# Fitting a helical minibinder to a Bacillus Cna B-type domain

How can a helical protein grip a surface where greasy side chains lie among charges and exposed backbone groups? Covering the hydrophobic parts is favorable, but polar groups that lose their water need new partners. This is the problem posed by the strands and loops of our target, a Cna B-type domain-containing protein from Bacillus.

Target sequence, possibly one domain of the full protein: TVDGTTITNTYKNTDKTEVSGKKVWDDNNAIDRPLSIKVDLLQNGKVIDTKEVSVATNWKYTFEKLRVYDANGVAYKYEVKEQPVAGYKSEVNGYDITNTKIKDDPKDPST

Starting minibinder, 63 residues: NLYSKKEKKRMIKRYRTMSKFLNEMADKLEKDPDDEEGKENFKKIIALYIKIKARLLKALASN

Folding the sequences together gives this model.
Amino acid sequence: TVDGTTITNTYKNTDKTEVSGKKVWDDNNAIDRPLSIKVDLLQNGKVIDTKEVSVATNWKYTFEKLRVYDANGVAYKYEVKEQPVAGYKSEVNGYDITNTKIKDDPKDPST
Amino acid sequence: NLYSKKEKKRMIKRYRTMSKFLNEMADKLEKDPDDEEGKENFKKIIALYIKIKARLLKALASN
């Protein structure tokens, strides 16, 4: 009896890319600036990974070894999005994220 | 009482987070002591750590 099954997986379109960027703070070096934030990586609009970006990473991040093409040979669209940070407005330009301090205007007492 | 329990918990969490990051940054500098950007960032964060610690000590000393 012969049990000779050998399967060689040949992956076409296995090209890899990476997404990297930096975090910039436009907050006049605020003392209550967060020590870290989280960056979501979206692949065709779906979050597939999240990385912590922090003082320890010098406010830089990289998502590595990302497939360029889907199973049908169509290129993925990669985007990044910062998870919300209280007190800050977030803007993304390419893969660079800039947070600007929202003017700290307490709620109107009349509410 | 100058600080609420909620404020004290937030200060403790911020202190713990800073301690974790300082250890991670120190580990990186040990592996690459000539990282000029890392050295500058480390100095900056140490100054912030001193402020965080001082605020926590004040909060814990209040009754």

All structures and binding effects here are computational estimates that experiments would have to confirm.

Each candidate carries replacements in the binder and is compared with the template, the best design so far. Residues of the target are always labelled as such.

## L2K + R14Q + K51R

Problem: What does L2K + R14Q + K51R, spread over a loop and both helices, do to the starting design?

Solution: The prediction is about level, so the template stays. R14 hydrogen-bonds to the backbone of target I31 and R33 and rests against target D32 and L35; the shorter Q14 keeps only the I31 bond. R51 adds a bond to the target N29 backbone, which may compensate. Position 2 makes no lasting contact.

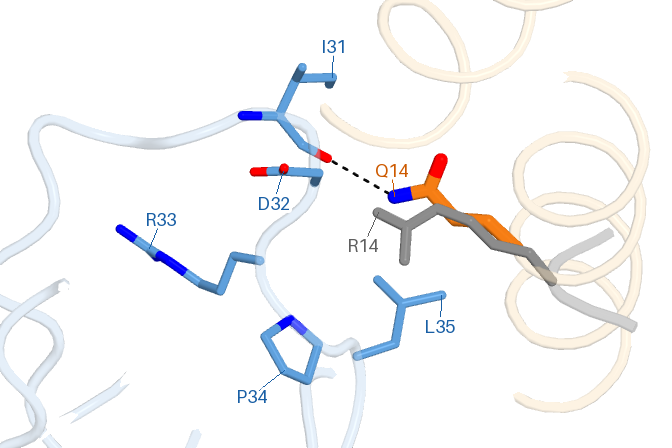
R14Q near target I31, D32, R33 and L35, with the old side chain gray, the new one orange and target residues blue. In every panel, a dashed line is a polar contact in that particular model; only those that persist from model to model count as bonds in the text.

## E24Q + K51R

Problem: How does E24Q + K51R, with one replacement in each helix, compare?

Solution: It ties in the prediction and is not kept. Q24 grazes target A56, where E24 had no steady partner. R51 sits more closely against target I31 than lysine did, evidently without much net benefit.

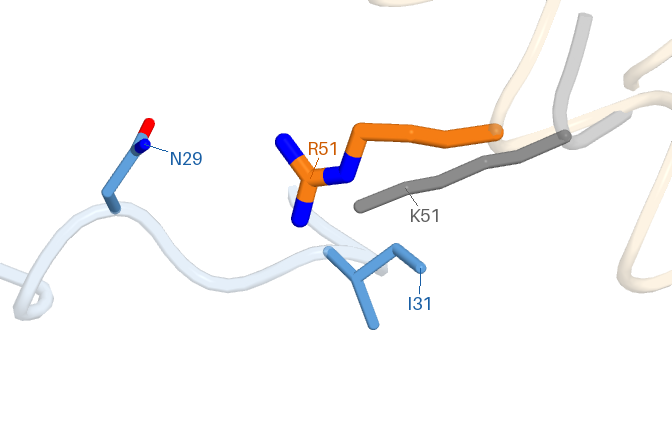
K51R beside target N29 and I31.

## R14K + E24R + K28R

Problem: What follows from R14K + E24R + K28R, all in helix 1?

Solution: A large predicted loss follows, with no reliable placement on the target. Of the original residues, only R14 has steady target contacts. Lysine keeps its charge but lacks the broad guanidinium group that can bridge backbone carbonyls. That is a possible cause, though the added arginines could also matter.

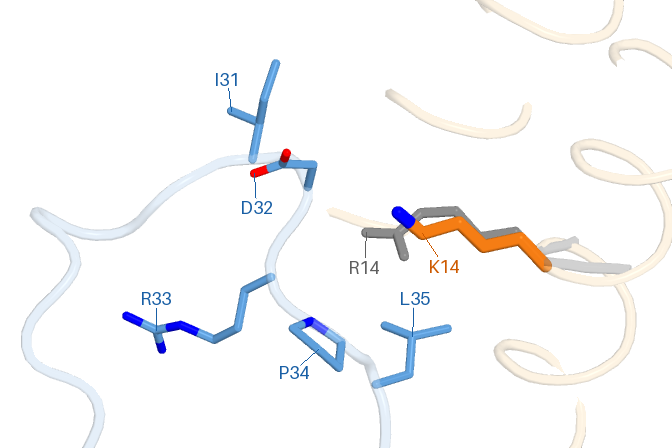
R14K near target I31, R33 and L35, overlaid on the template's pose.

## R14H + K28Q + L48M

Problem: How does R14H + K28Q + L48M fare?

Solution: It is a poorer predicted binder, and its position on the target is uncertain. The short histidine may not reach the target backbone as R14 does. K28 has no steady partner and L48 only brushes target L35, but their replacements cannot be cleared.

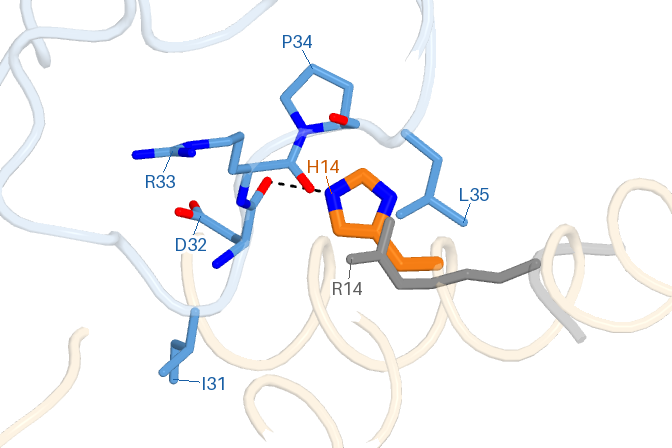
R14H beside target I31, D32 and R33.

## K9L + R14Q

Problem: K9L + R14Q removes two positive charges from helix 1. What is the effect?

Solution: The candidate comes out behind in the prediction, without a dependable pose. K9 has no stable target contact to lose. Since Q14 was tolerated alongside R51, its effect may depend on the accompanying replacements.

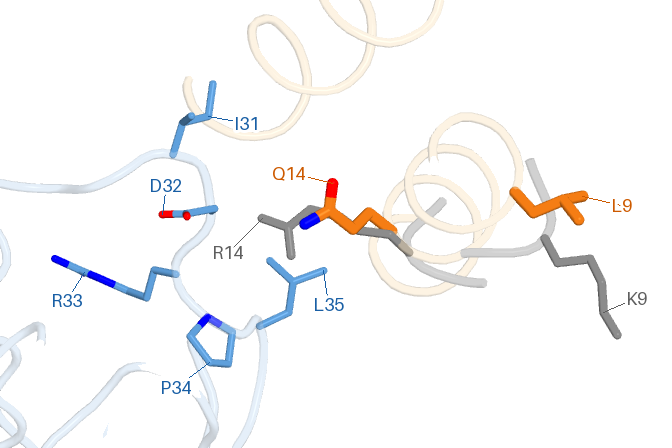
R14Q and K9L, with target I31 through L35.

## R14I + E37F + N41D

Problem: What happens when R14I + E37F + N41D alters both helices?

Solution: This is a far poorer predicted binder, with no trustworthy docking. Isoleucine cannot make the side-chain hydrogen bonds of R14, and phenylalanine cannot replace the salt bridge from E37 to target K60. Aspartate lacks the amide donor with which N41 probably bonds to the target V55 backbone. Any of these could contribute.

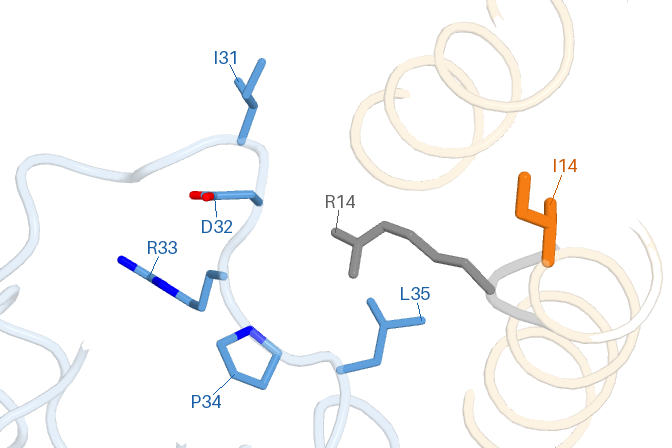
R14I near target I31, R33 and L35, superimposed on the template's pose.

## R14K + F21R

Problem: Where does R14K + F21R, in helix 1, leave the design?

Solution: It falls far behind in the prediction and finds no convincing placement. F21 normally covers target L35, S36, E52, S54, V55 and A56. Arginine would put a charge on this partly hydrophobic patch, plausibly at a cost, while K14 changes the neighboring loop contact.

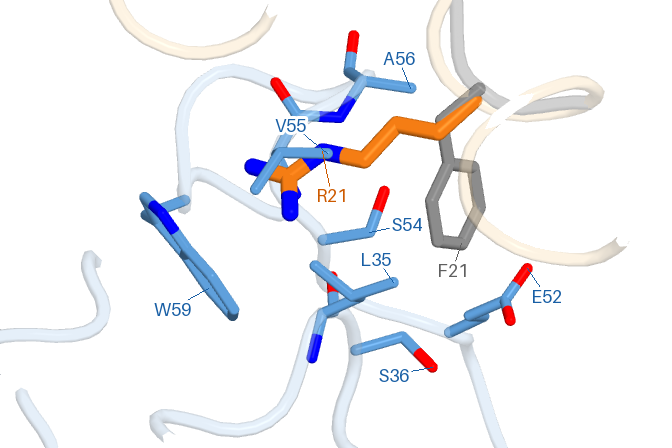
F21R near target L35, E52 and V55, overlaid on the template's pose.

## R14K + E37D

Problem: R14K + E37D preserves both charges. How does it compare?

Solution: The result is a predicted loss, with the pose unresolved. Both side chains become shorter, perhaps straining the links from position 14 to the target loop and from position 37 to target K60. Matching charge is not enough for this pair.

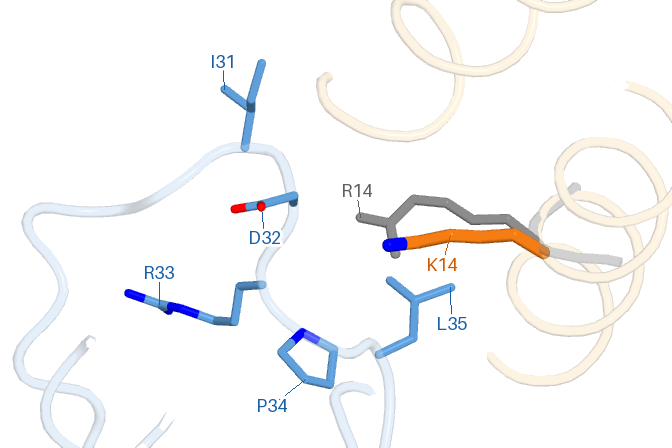
R14K near target I31, D32 and R33, placed on the template's pose.

## E37N + K51R

Problem: What comes of E37N + K51R in helix 2?

Solution: Predicted binding is essentially unchanged, and the template stays. N37 gives up the salt bridge to target K60, while R51 only skims target N29 and I31. The bridge therefore looks dispensable here, as solvent-exposed ion pairs often are.

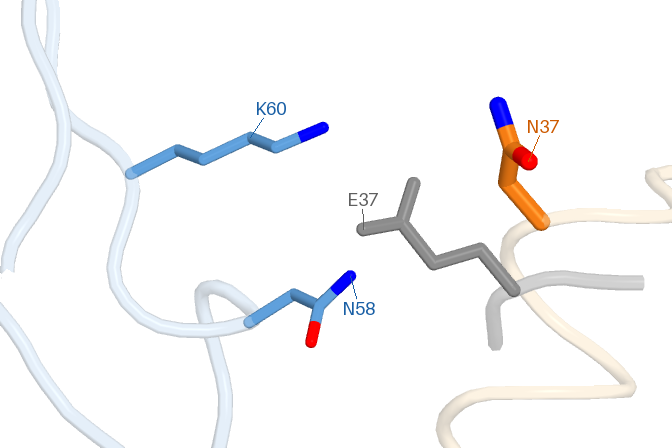
E37N beside target N58 and K60.

## F21Y + M25V + N41A

Problem: How does the design respond to F21Y + M25V + N41A?

Solution: The prediction is a draw, and nothing is carried forward. Y21 retains the footprint of phenylalanine and adds hydrogen bonds to target S36 and E52. V25 still meets target A56. A41 loses the bond to the target V55 backbone and its close fit with target N58, so gains and losses may cancel.

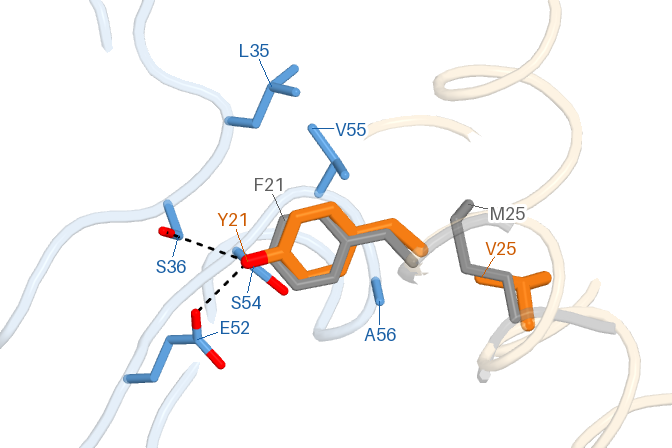
F21Y and M25V, with target S36, E52, V55 and A56.

## R14Q + M18D + F21H

Problem: What does R14Q + M18D + F21H do along helix 1?

Solution: It yields a poorer predicted binder whose docking is uncertain. M18 and F21 both lie against target L35. A charged aspartate and a smaller, more polar ring would probably cover that leucine less well, although no replacement is isolated.

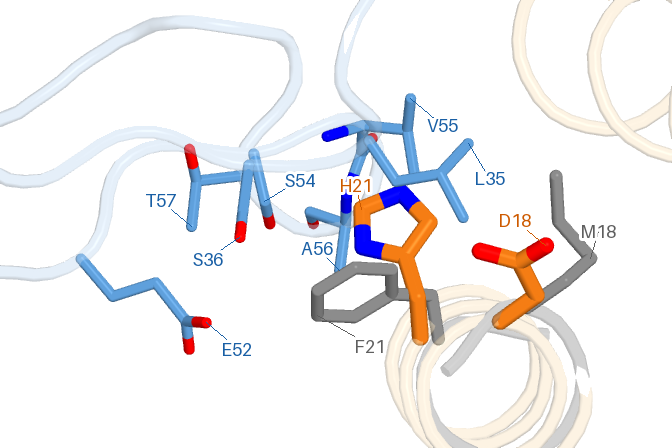
F21H and M18D near target L35 and V55, overlaid on the template's pose.

## F21L + E37R

Problem: How does F21L + E37R compare with the template?

Solution: It comes out behind in the prediction, with no secure pose. Leucine stays hydrophobic but lacks the broad face of F21. R37 would put a positive charge near target K60, potentially turning attraction into repulsion.

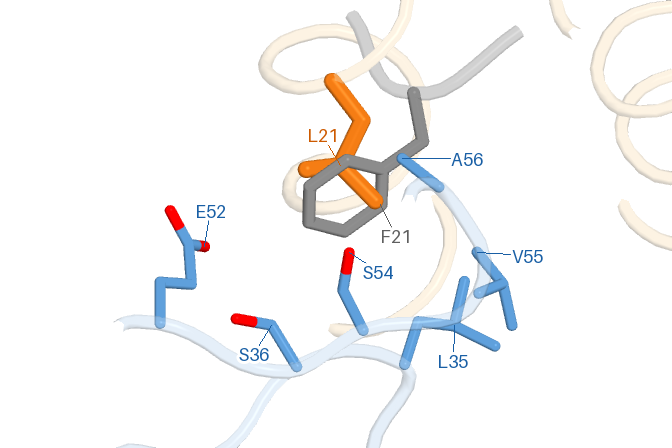
F21L beside target L35, S54, V55 and A56.

## R16K + I45N + K51R

Problem: What is the effect of R16K + I45N + K51R?

Solution: It brings a large predicted gain and becomes the template. N45 lies against target V55 as isoleucine did, R51 only grazes target I31, and position 16 has no steady partner. The unchanged K44 gains a hydrogen bond to target N58.

Perhaps asparagine lets helix 2 settle differently beside this polar loop. K51R has so far appeared only in ties, which points toward the other replacements or the combination, but the contacts do not explain so large an effect.

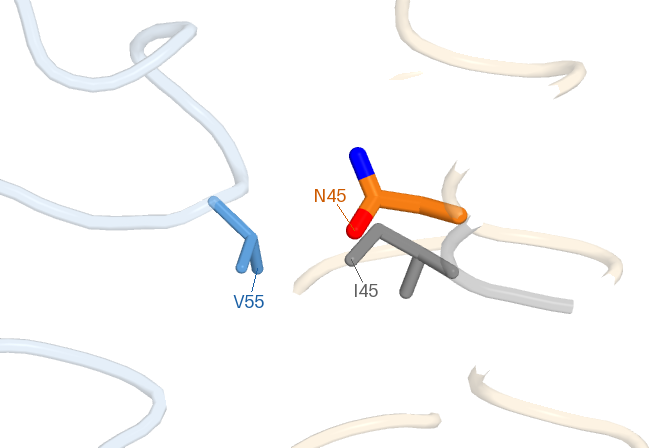
I45N beside target V55.

## R14L + T17K

Problem: How does R14L + T17K, in helix 1, affect this template?

Solution: The predicted loss is large, and no reliable pose emerges. Leucine cannot supply the side-chain bonds that R14 makes to the target I31 and R33 backbone. Lysine also puts a long, charged side chain where the compact T17 meets target L35, so either replacement could be responsible.

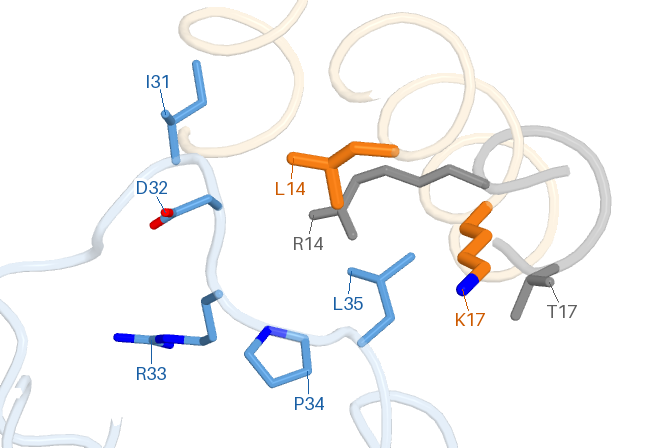
R14L and T17K near target I31, R33 and L35.

## F21L + K28A

Problem: F21L + K28A shrinks two side chains in helix 1. What results?

Solution: The candidate is a poorer predicted binder. L21 still meets target L35, S54, V55 and A56 but no longer reaches target S36 or E52. A28 drops a bond that K28 makes to the target A56 backbone in this template. With both L21 candidates behind, reduced coverage is a reasonable suspect.

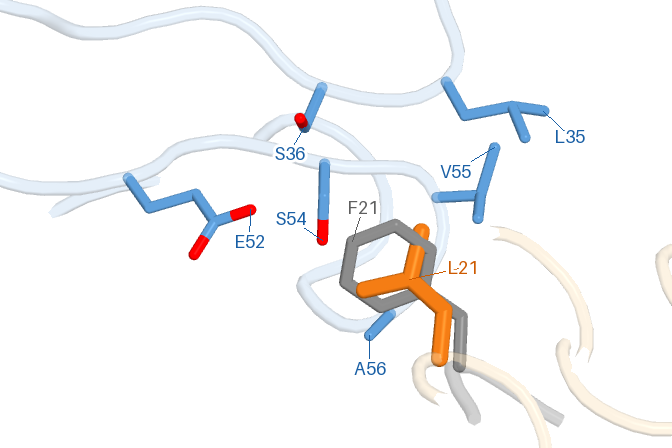
F21L among target L35, S36, E52 and V55.

## F21Y + N45W

Problem: What happens with F21Y + N45W, one replacement in each helix?

Solution: The design drops far behind in the prediction, and its placement becomes doubtful. Y21 was accommodated earlier, so suspicion falls on tryptophan, which may be too bulky for the place N45 occupies against target V55.

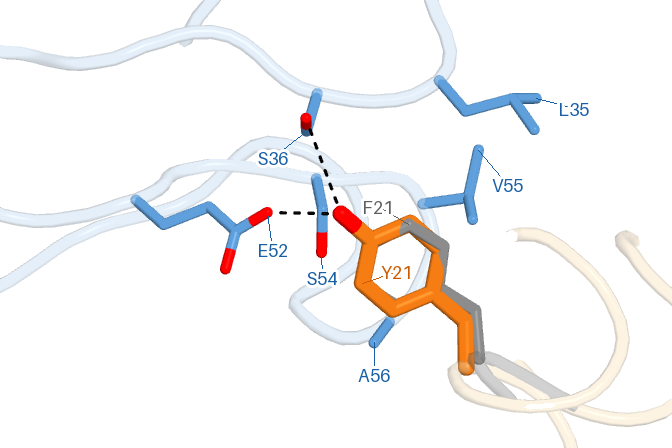
F21Y near target L35, S36 and E52.

## F21M + K44E + N45G

Problem: How does F21M + K44E + N45G fare?

Solution: It is a much poorer predicted binder. M21 only brushes target L35, S54 and V55, G45 scarcely reaches target V55, and E44 loses the hydrogen bond to target N58. The bonds from K28 and N41 to the target backbone vanish too. New bonds from R51 to target N29 apparently cannot offset this widespread loosening.

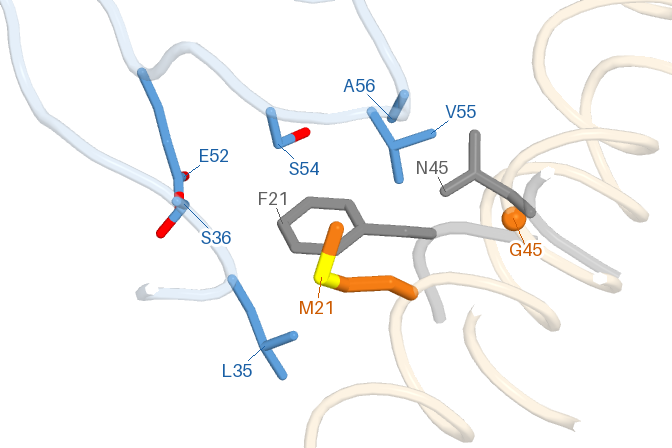
F21M and N45G, with target L35, S54 and V55.

## R14Q + K28A

Problem: What does R14Q + K28A do in helix 1?

Solution: It comes out ahead in the prediction and becomes the template. Q14 keeps the bond to the target I31 backbone but gives up target R33 and L35, while A28 loses the bond to target A56. Meanwhile, R51 gains a bond to the target N29 backbone.

Q14 has now tied or gained with R51 present and lost without it, suggesting that the two share the job of holding this loop. Neither replacement is isolated, and the contacts explain the gain only partly. That A28 is tolerated also strengthens the earlier case against L21.

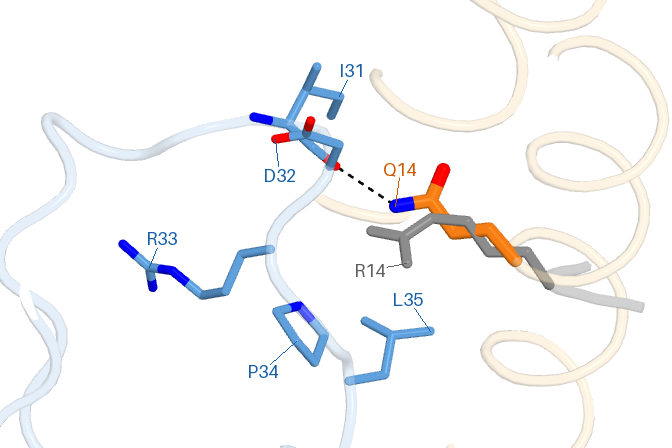
R14Q beside target I31, D32 and R33.

## K44Q + R55L

Problem: K44Q + R55L removes two positive charges from helix 2. What follows?

Solution: A large predicted loss follows, so the template stays. Q44 loses the hydrogen bond to target N58, and R51 loses its bond to target N29. L55 still lies against target I31, and R10 newly meets target D32. Hydrophobic contact alone seems unable to make up for the missing polar links.

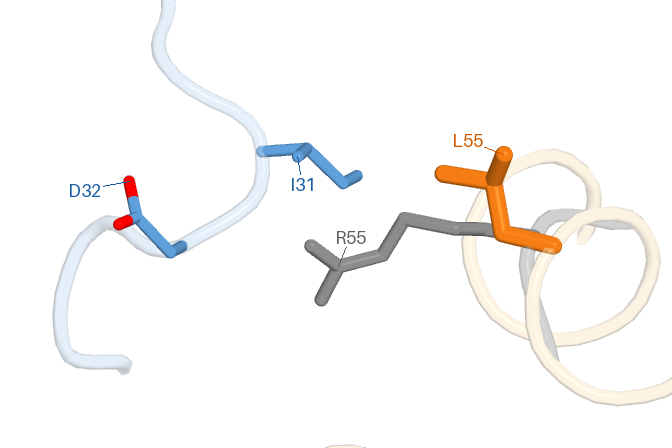
R55L beside target I31 and D32.

## The resulting design

The best design carries R14Q + R16K + K28A + I45N + K51R. It is a far better predicted binder than the start, and its interface is modelled with confidence.

Final sequence: NLYSKKEKKRMIKQYKTMSKFLNEMADALEKDPDDEEGKENFKKNIALYIRIKARLLKALASN

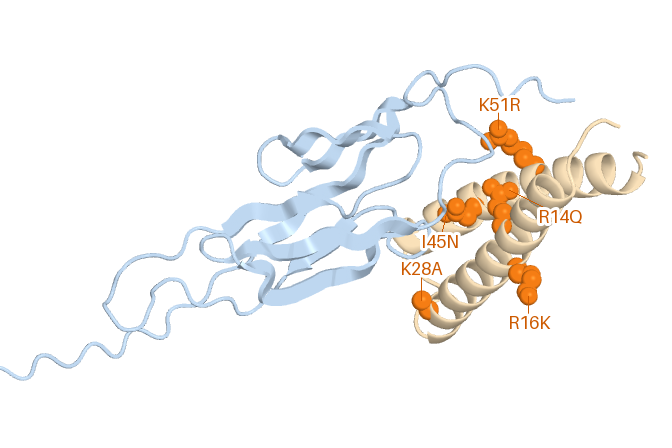
The whole final complex, with the target pale blue, the binder pale orange and side chains that differ from the start as orange spheres.

## What this target wants from a binder

The predictions favor a broad aromatic ring at binder position 21, spanning target L35, S36, E52 and S54 through A56. Phenylalanine serves, and tyrosine is tolerated in one combination. Uncharged T17, M18 and M25 flank the ring, covering target L35, V55 and A56.

At the target loop from N29 to R33, the predictions favor side chains that donate hydrogen bonds to the backbone: arginine at binder position 14, or glutamine there together with R51. Binder R51 and R55 also shelter target I31.

Around target V55 and N58, the favored arrangement combines hydrogen bonds from binder N41 and K44 with a modest-sized N45. Binder E37 reaches target N58 and K60, although its salt bridge seems optional.

The combinations to avoid include those with lysine, histidine or a hydrophobic residue at 14, histidine or a nonaromatic residue at 21, charges at 17 or 18, tryptophan or glycine at 45, and loss of K44. Every candidate changes several residues at once, so these are predicted tendencies rather than isolated effects.